Side-chain replacements in a nanobody modelled against a UmuC domain-containing protein

The target is a UmuC domain-containing protein from Gammaproteobacteria, and the sequence used may represent a single domain. The site considered here is a surface of helices, strands and loops that mixes acidic, basic and nonpolar side chains. The binder is a 120-residue nanobody (VHH). All structures and effects described below come from computational prediction, and none has been confirmed by experiment.

Target sequence: MFAIVDVNSFYASCEKAFRPDLRDAPVVVLSNNDGCIIARSKEAKALGIRMGVPWFQVKKKNFPIKVNVLSSNYALYADMSNRVMTVLGTLAPRLEVYSIDEAFMDVSGVECSTDYEAFGQQVRSEVRAATGLTVGVGPTKTLAKSAQWSSKEWPQFMVRRLNRFF

Starting nanobody sequence: QVQLQESGGGLVQPGGSLRLSCAASGSIFRIRDMGWYRQAPGKQREQVATIDSYGDTEYADSVKGRFTISRDNAKNTVYLQMNSLKPEDTAVYYCNALAWIDRIILDTSWGQGTQVTVSS

Predicted structure:
């Protein structure tokens, strides 16, 4: 039985992790290849900033607050991913890393305890404490990204749907 | 590098339909998002429609209800069904993909574009 864990707005969140001046600021991360937006913080998303477009076109809009624009730093992202995966590995007997910002955790031990909501909160808390990053945890990628765990949603989604996203 | 091959553009009468296709190939670990953008003469490139790996879609207001984006993950291909075409839809349509080239690097790729002309 596996849960999906993904890191919210991964590249943008990595850039914020050691920058207290950026904690609540809109951040976009640009491709080093063509200057298109490849990641955006939740604040940038709330401003209507779309991914996949060149930043020079988006910056023509008059935003009410400064948007912080950064080039991709893959060494940082790899290091932060390793830190996240290390924490996840201490919380479950098996971890299957899928990408830089996604993993599957074996949650069989949590089934014996029957408190999946508390487990998800522990995962979020431990990852945030170690890295400053926020993760989504749940049985499908959509649920993991869009919501905090709730006791009503987690058990019915967790096992039967893990493989449909491969 | 990810290569994008677009097809399906052409000349069509107002009220007509076209179906665009875009196949991704090359060094691909996983495609996250695919989409269609367009640029008319004298205008900025604008997003038309996007679709993520879960099938969630976004559309420009100007095309909602007329255009449908869809995706075949097995073929790494995205489609744009364009119905009820108007002269205002005349543009070069570009395919875009946001993809992991390996497990770390997430980057964008663009097609060379296909012309859609809606003659009045």

Residues are numbered sequentially along each chain, without an antibody numbering scheme. Every replacement is in the nanobody, and each mutant is built on and compared with the baseline, the best design up to that point. The first baseline is the starting nanobody, which has no reliably modelled position on the target.

Tyr59→Asn, in CDR2, leaves predicted affinity essentially unchanged. A small amide takes the place of an aromatic ring, but the binding mode is uncertain with either, so no contacts can be assigned. Tyr59 stays.

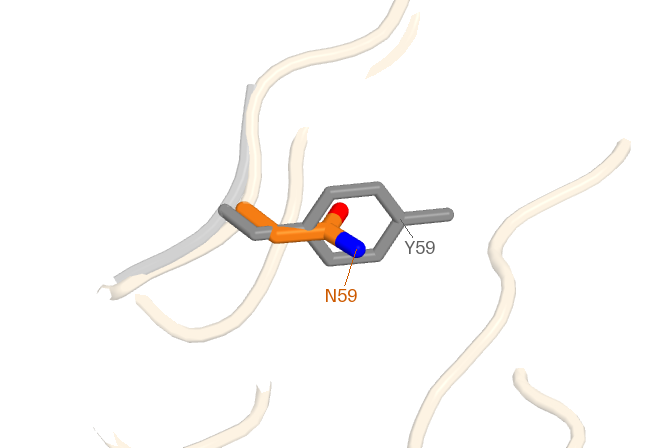
Tyr59→Asn, with no target residue near enough to draw; in close-ups the old side chain is gray, the new one orange and target residues blue. Dashes in these pictures mark polar contacts in a single prediction; the description keeps to bonds found in a majority of the models.

Trp100→Phe/Thr108→Ser, in CDR3, is computed to be unfavorable. Both side chains become smaller while keeping their aromatic or hydroxyl character. The nanobody still lacks a settled position, so contacts cannot explain the decline, and the pair is dropped.

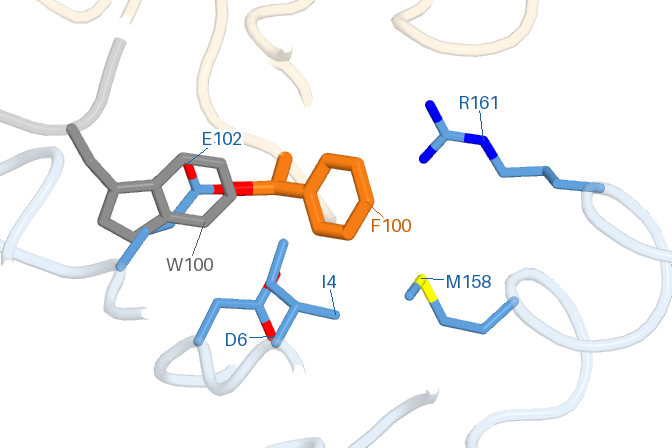
Trp100→Phe, with the old binder overlaid on the new pose, near target Ile4, Asp6, Glu102, Met158 and Arg161.

With Leu98→Ser/Arg103→Ser, predicted affinity falls. CDR3 gives up a hydrophobic side chain and a positive charge. Either could matter, but neither model is dependable enough to tell, and the baseline stands.

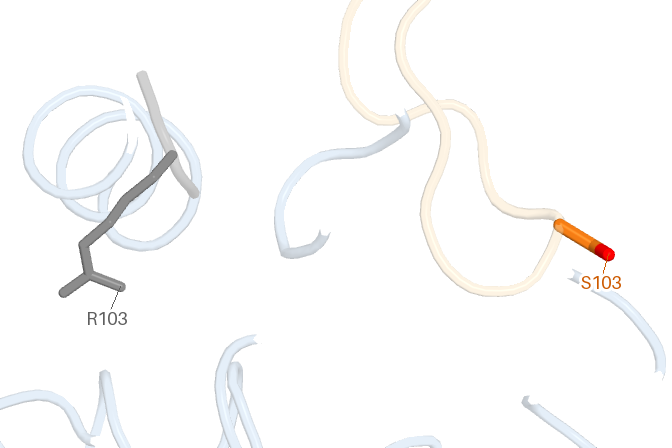
Arg103→Ser, with the old binder overlaid on the new pose and no target residue within drawing range.

Asn96→Glu is computed to be roughly neutral. Adding a negative charge at the base of CDR3 leaves the placement unresolved, and the replacement is not kept.

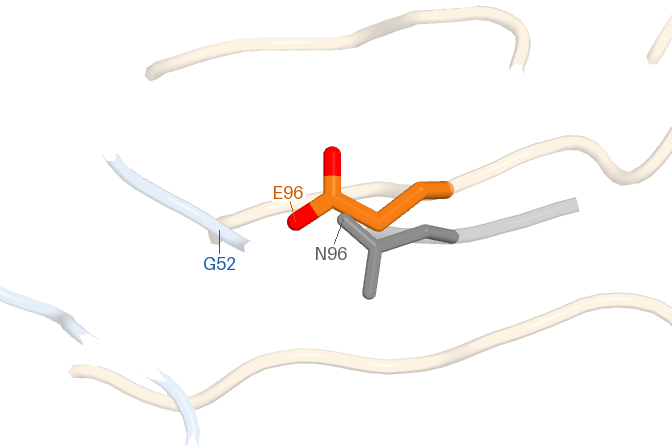
Asn96→Glu beside target Gly52.

Tyr54→Trp/Trp100→Tyr improves the modelled interface, and a defined binding mode emerges. In CDR2, Trp54 rests against target Ile4 and Lys141. In CDR3, Tyr100 lies on target Ser99 and Ile100 and hydrogen-bonds to target Asp101. Tyrosine plausibly suits this spot by offering a ring to the nonpolar surface and a hydroxyl to the carboxylate, although the gain cannot be divided between the replacements. This mutant becomes the baseline.

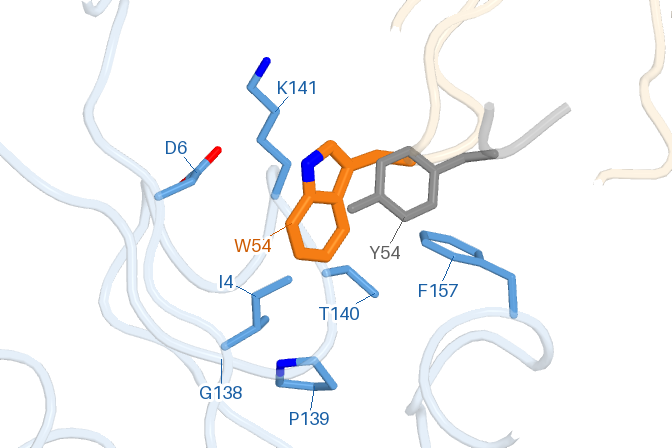
Tyr54→Trp among target Ile4, Asp6, Gly138, Pro139, Thr140, Lys141 and Phe157.

Arg32→Gln/Leu106→Tyr is predicted to destabilize the complex, and the binding mode becomes uncertain again. In the baseline, CDR1 Arg32 forms a salt bridge with target Asp101, while CDR3 Leu106 contacts target Tyr11 and hydrogen-bonds through its backbone to target Tyr74. Glutamine cannot supply the charge, and a rigid ring may fit poorly where leucine sat. Either could be responsible, and both are discarded.

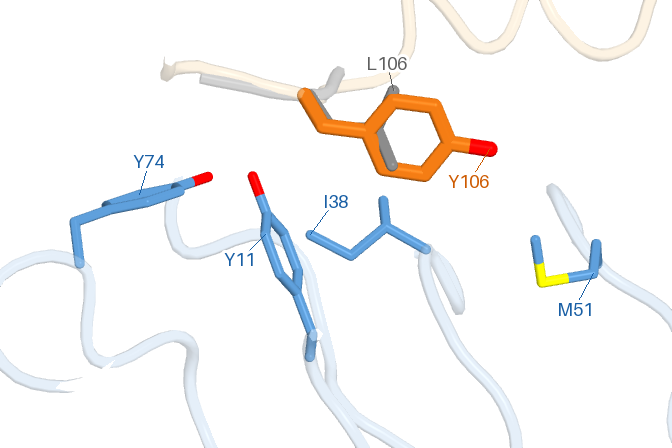
Leu106→Tyr near target Tyr11, Ile38, Met51 and Tyr74.

Predicted affinity rises with Asp107→Glu/Thr108→Ser in CDR3. Asp107 hydrogen-bonded to target Ser31 but lay close to the like charge of target Asp34, whereas the longer Glu107 leans on target Asn33, which may ease the repulsion. Ser108 keeps threonine's hydrogen bond to target Asp34 and trades packing on target Cys36 for a backbone hydrogen bond to target Asn33.

Elsewhere, nanobody Arg32 exchanges its salt bridge for a hydrogen bond to the backbone of target Ile38, against which nanobody Leu106 now packs. Framework Arg45 gains a backbone hydrogen bond to target Gln57, and CDR3 Arg103 loses its bond to the backbone of target Val97. Both replacements are carried forward.

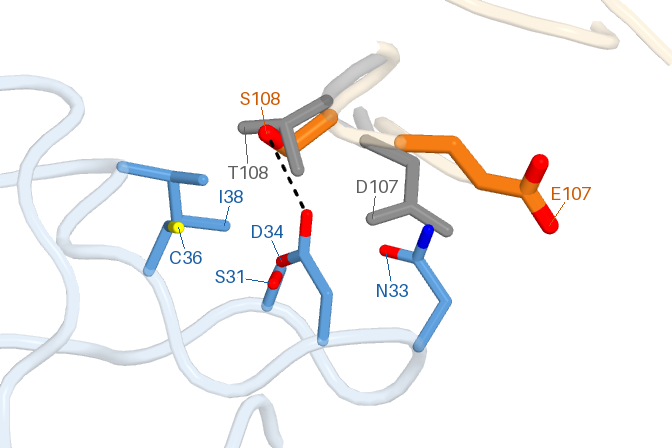
Asp107→Glu/Thr108→Ser with target Ser31, Asn33, Asp34, Cys36 and Ile38.

For Asp52→Gly/Ile104→Arg, predicted affinity is lower. Glycine in CDR2 removes a salt bridge with target Lys141. In CDR3, Arg104 preserves isoleucine's backbone hydrogen bond to target Tyr11 and its contact with target Ile100, but no longer packs against target Tyr74. Nanobody Arg103 regains its bond to target Val97, evidently without offsetting these losses. The pair is rejected.

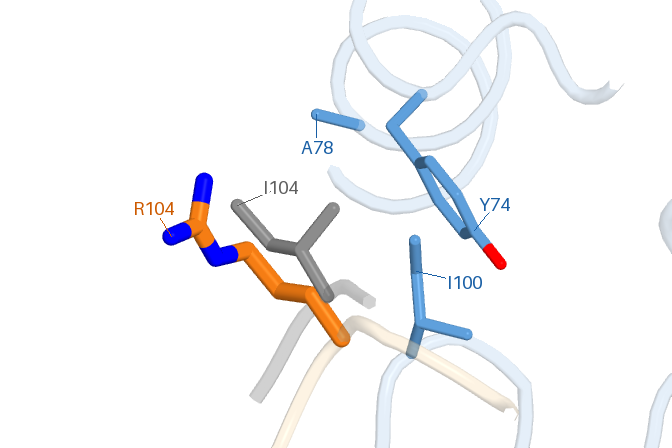
Ile104→Arg facing target Tyr74, Ala78 and Ile100.

The modelled interface deteriorates sharply with Asn96→Gln/Ser108→Gln, and the nanobody can no longer be placed reliably. Asn96 had no persistent target contact, while Ser108 was hydrogen-bonded to target Asn33 and Asp34. A long glutamine may not fit where serine and threonine both did, though an indirect effect of position 96 on CDR3 cannot be excluded. The baseline is unchanged.

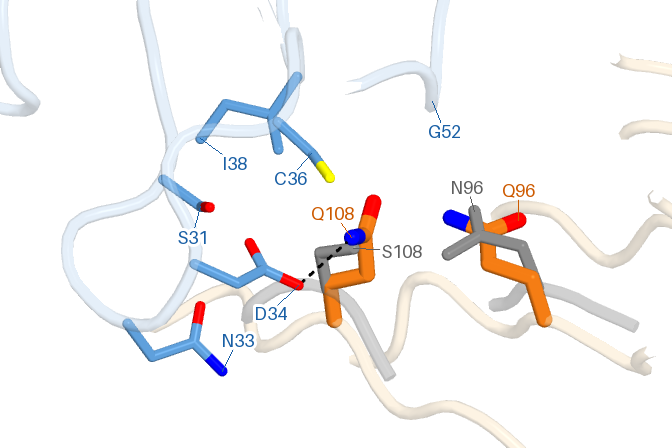
Asn96→Gln/Ser108→Gln with target Ser31, Asn33, Asp34, Cys36, Ile38 and Gly52.

Ile104→Gly on its own lowers predicted affinity. The backbone hydrogen bond to target Tyr11 survives, but packing against target Tyr74 and Ile100 disappears with the side chain. Together with the arginine variant, this suggests that the position needs nonpolar bulk that reaches target Tyr74. Ile104 is retained.

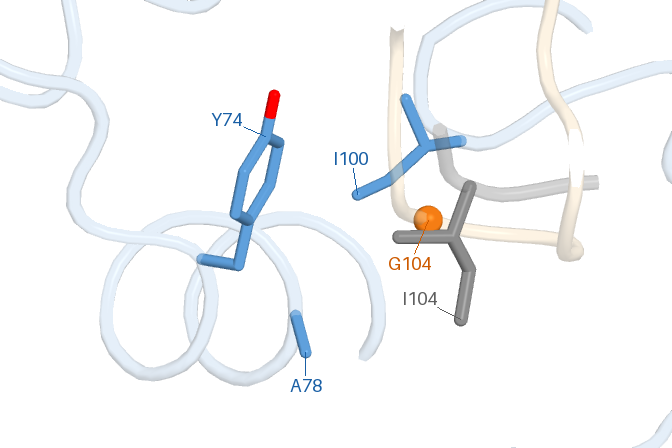
Ile104→Gly next to target Tyr74, Ala78 and Ile100.

Leu106→Lys is predicted to stabilize the complex. Like leucine, lysine packs against target Tyr11 and Ile38, and it adds a hydrogen bond to the backbone of the latter. Its own backbone switches partner from target Tyr74 to Tyr11. A flexible aliphatic stem with a donor at its tip seems to serve this spot better than leucine or the tyrosine tried earlier.

In the same model, nanobody Arg32 leaves target Ile38 and forms salt bridges with target Asp6 and Asp101, and CDR1 Phe29 settles on target Ser99. Nanobody Asp52 loses its salt bridge with target Lys141, so that pairing appears dispensable. Lys106 enters the baseline.

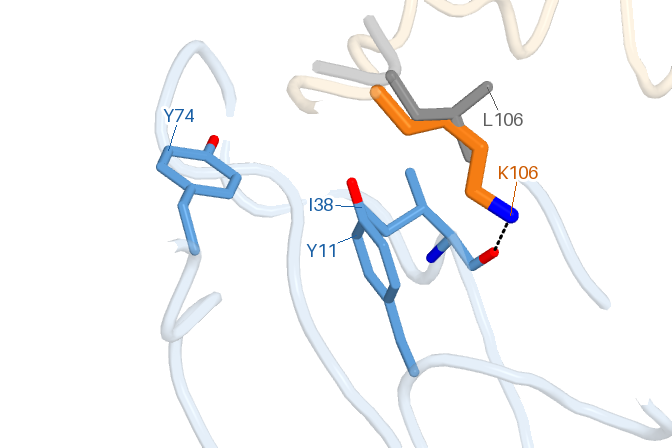
Leu106→Lys alongside target Tyr11, Ile38 and Tyr74.

Phe29→Met/Glu107→Gln makes little difference to predicted affinity, although the nanobody shifts. Phe29 packed on target Ser99, whereas Met29 only grazes target Tyr98. Glu107 rested on target Asn33, whereas Gln107 brushes target Asn33 and Ile38. Neither the ring nor the charge appears essential, but the mutant offers no advantage and is set aside.

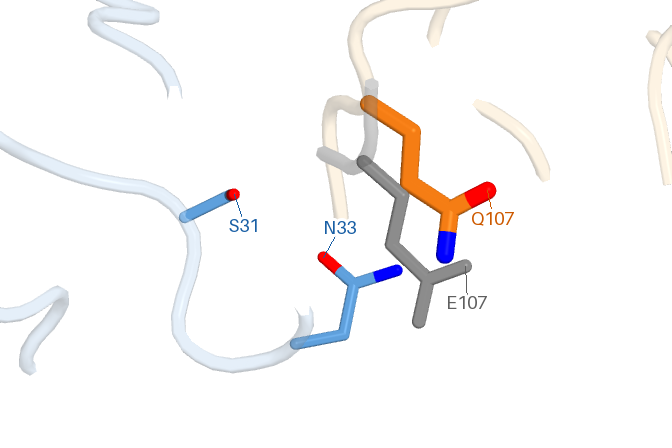
Glu107→Gln near target Ser31 and Asn33.

Tyr100→Leu is computed to be unfavorable. Tyrosine packed against target Tyr11, Ser99, Ile100 and Asp101 and hydrogen-bonded to that aspartate. Leucine makes only glancing contact with target Tyr11, Ser99 and Glu102. Nanobody Phe29 also comes off target Ser99, and nanobody Arg32 loses target Asp6, while nanobody Glu107 gains a hydrogen bond to target Asn33. Tyr100 is kept, as it seems to both fill its site and support nearby CDR1 contacts.

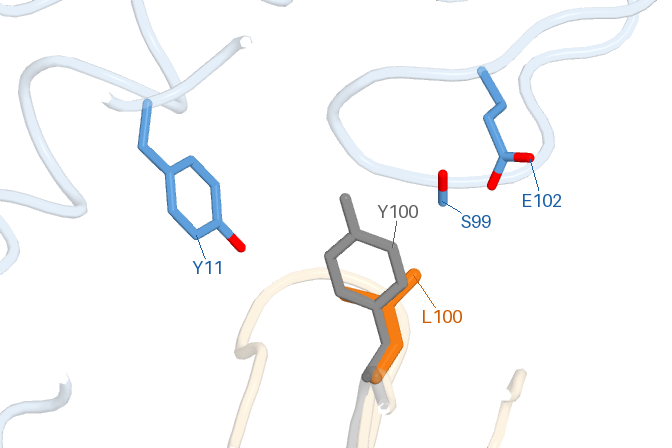
Tyr100→Leu, with the old binder overlaid on the new pose, beside target Tyr11, Ser99 and Glu102.

With Trp54→Tyr/Gly55→Asp, predicted affinity is higher, and the nanobody moves on the target. Trp54 lay against target Ile4, Asp6, Gly138 and Lys152 and hydrogen-bonded to that aspartate. The restored Tyr54 packs on target Asp6 and hydrogen-bonds to target Glu102. Gly55 only skimmed target Trp149, and Asp55 has no lasting contact. The contacts do not clearly explain the gain, which may come from the repositioning or from a changed CDR2 conformation. Both replacements are adopted.

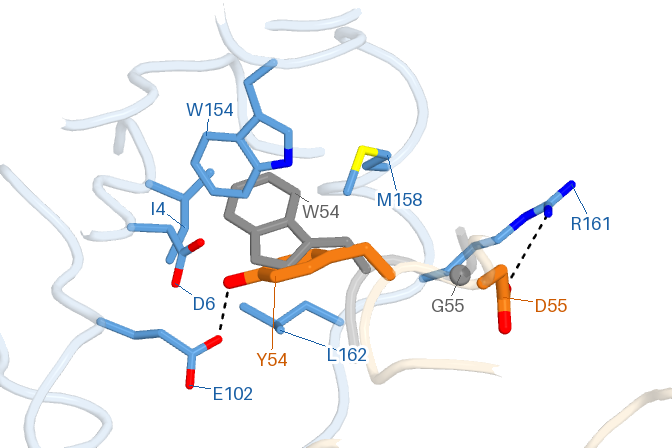
Trp54→Tyr/Gly55→Asp with target Ile4, Asp6, Glu102, Trp154, Met158, Arg161 and Leu162.

Leu98→Ile/Tyr100→Phe is predicted to destabilize the complex markedly. Ile98 keeps leucine's contacts with target Ile38 and Met51 but loses target Gly52. Phe100, lacking the hydroxyl, forfeits the hydrogen bond to target Asp101 and the packing on target Tyr11 and Asp101, retaining only target Ile100. Nanobody Arg32 loses its salt bridge with target Asp6 and its packing on target Glu102, and a new backbone hydrogen bond between nanobody Arg103 and target Ile100 does not compensate. The result is consistent with a need for the tyrosine hydroxyl, though isoleucine may share the cost. Neither replacement is kept.

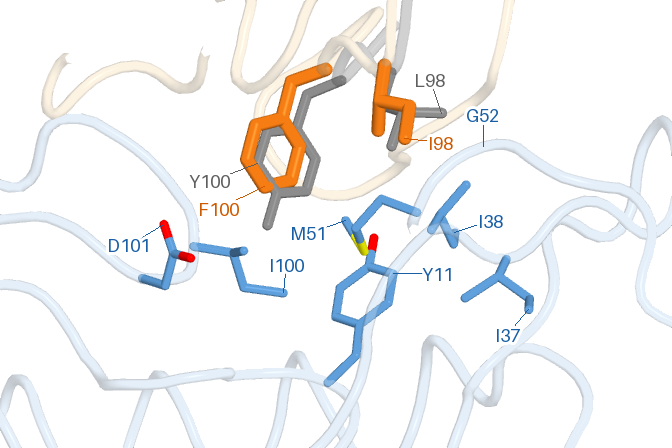
Leu98→Ile/Tyr100→Phe among target Tyr11, Ile37, Ile38, Met51, Gly52, Ile100 and Asp101.

The best design overall is therefore the baseline reached with Trp54→Tyr/Gly55→Asp. It differs from the start by Gly55→Asp/Trp100→Tyr/Leu106→Lys/Asp107→Glu/Thr108→Ser, with a confidently modelled interface and far higher predicted affinity.

Final nanobody sequence: QVQLQESGGGLVQPGGSLRLSCAASGSIFRIRDMGWYRQAPGKQREQVATIDSYDDTEYADSVKGRFTISRDNAKNTVYLQMNSLKPEDTAVYYCNALAYIDRIIKESSWGQGTQVTVSS

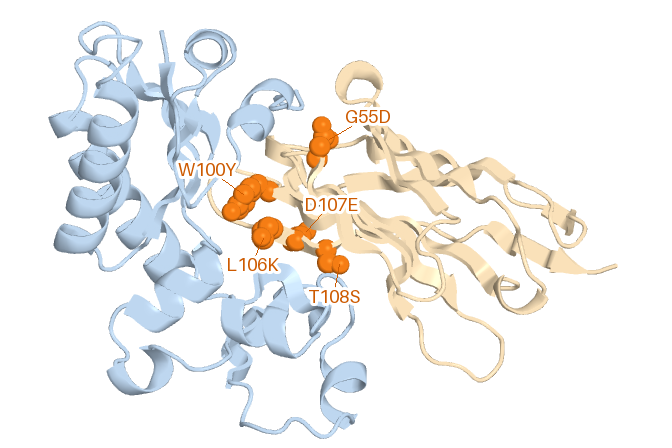
The final complex, with the target pale blue, the nanobody pale orange and side chains that differ from the start as orange spheres.

The predictions favor a binder that meets the target's acidic Asp6, Asp101 and Glu102 with positive charges and hydroxyl groups, here supplied by nanobody Arg30, Arg32, Tyr54 and Tyr100. In CDR3, single replacements give the clearest support to tyrosine at 100, to a hydrophobic side chain at 104 against target Tyr74, Ala78 and Ile100, and to lysine at 106 against target Tyr11 and Ile38. Paired replacements suggest leucine at 98 over target Ile38, Met51 and Gly52, and a small hydroxyl residue at 108 beside target Asn33 and Asp34. Further contacts, not probed by replacement, include nanobody Glu58 paired with target Arg40, and framework Tyr37, Gln47 and Trp110 against target Val53, Arg50 and Cys36, respectively.

The same predictions argue against leucine at nanobody position 100 and glycine at 104. With less certainty, because other replacements accompanied them, they also disfavor phenylalanine at 100, arginine at 104, an aromatic ring at 106, a long side chain at 108, loss of the charge at 32, and a carboxylate held close to target Asp34.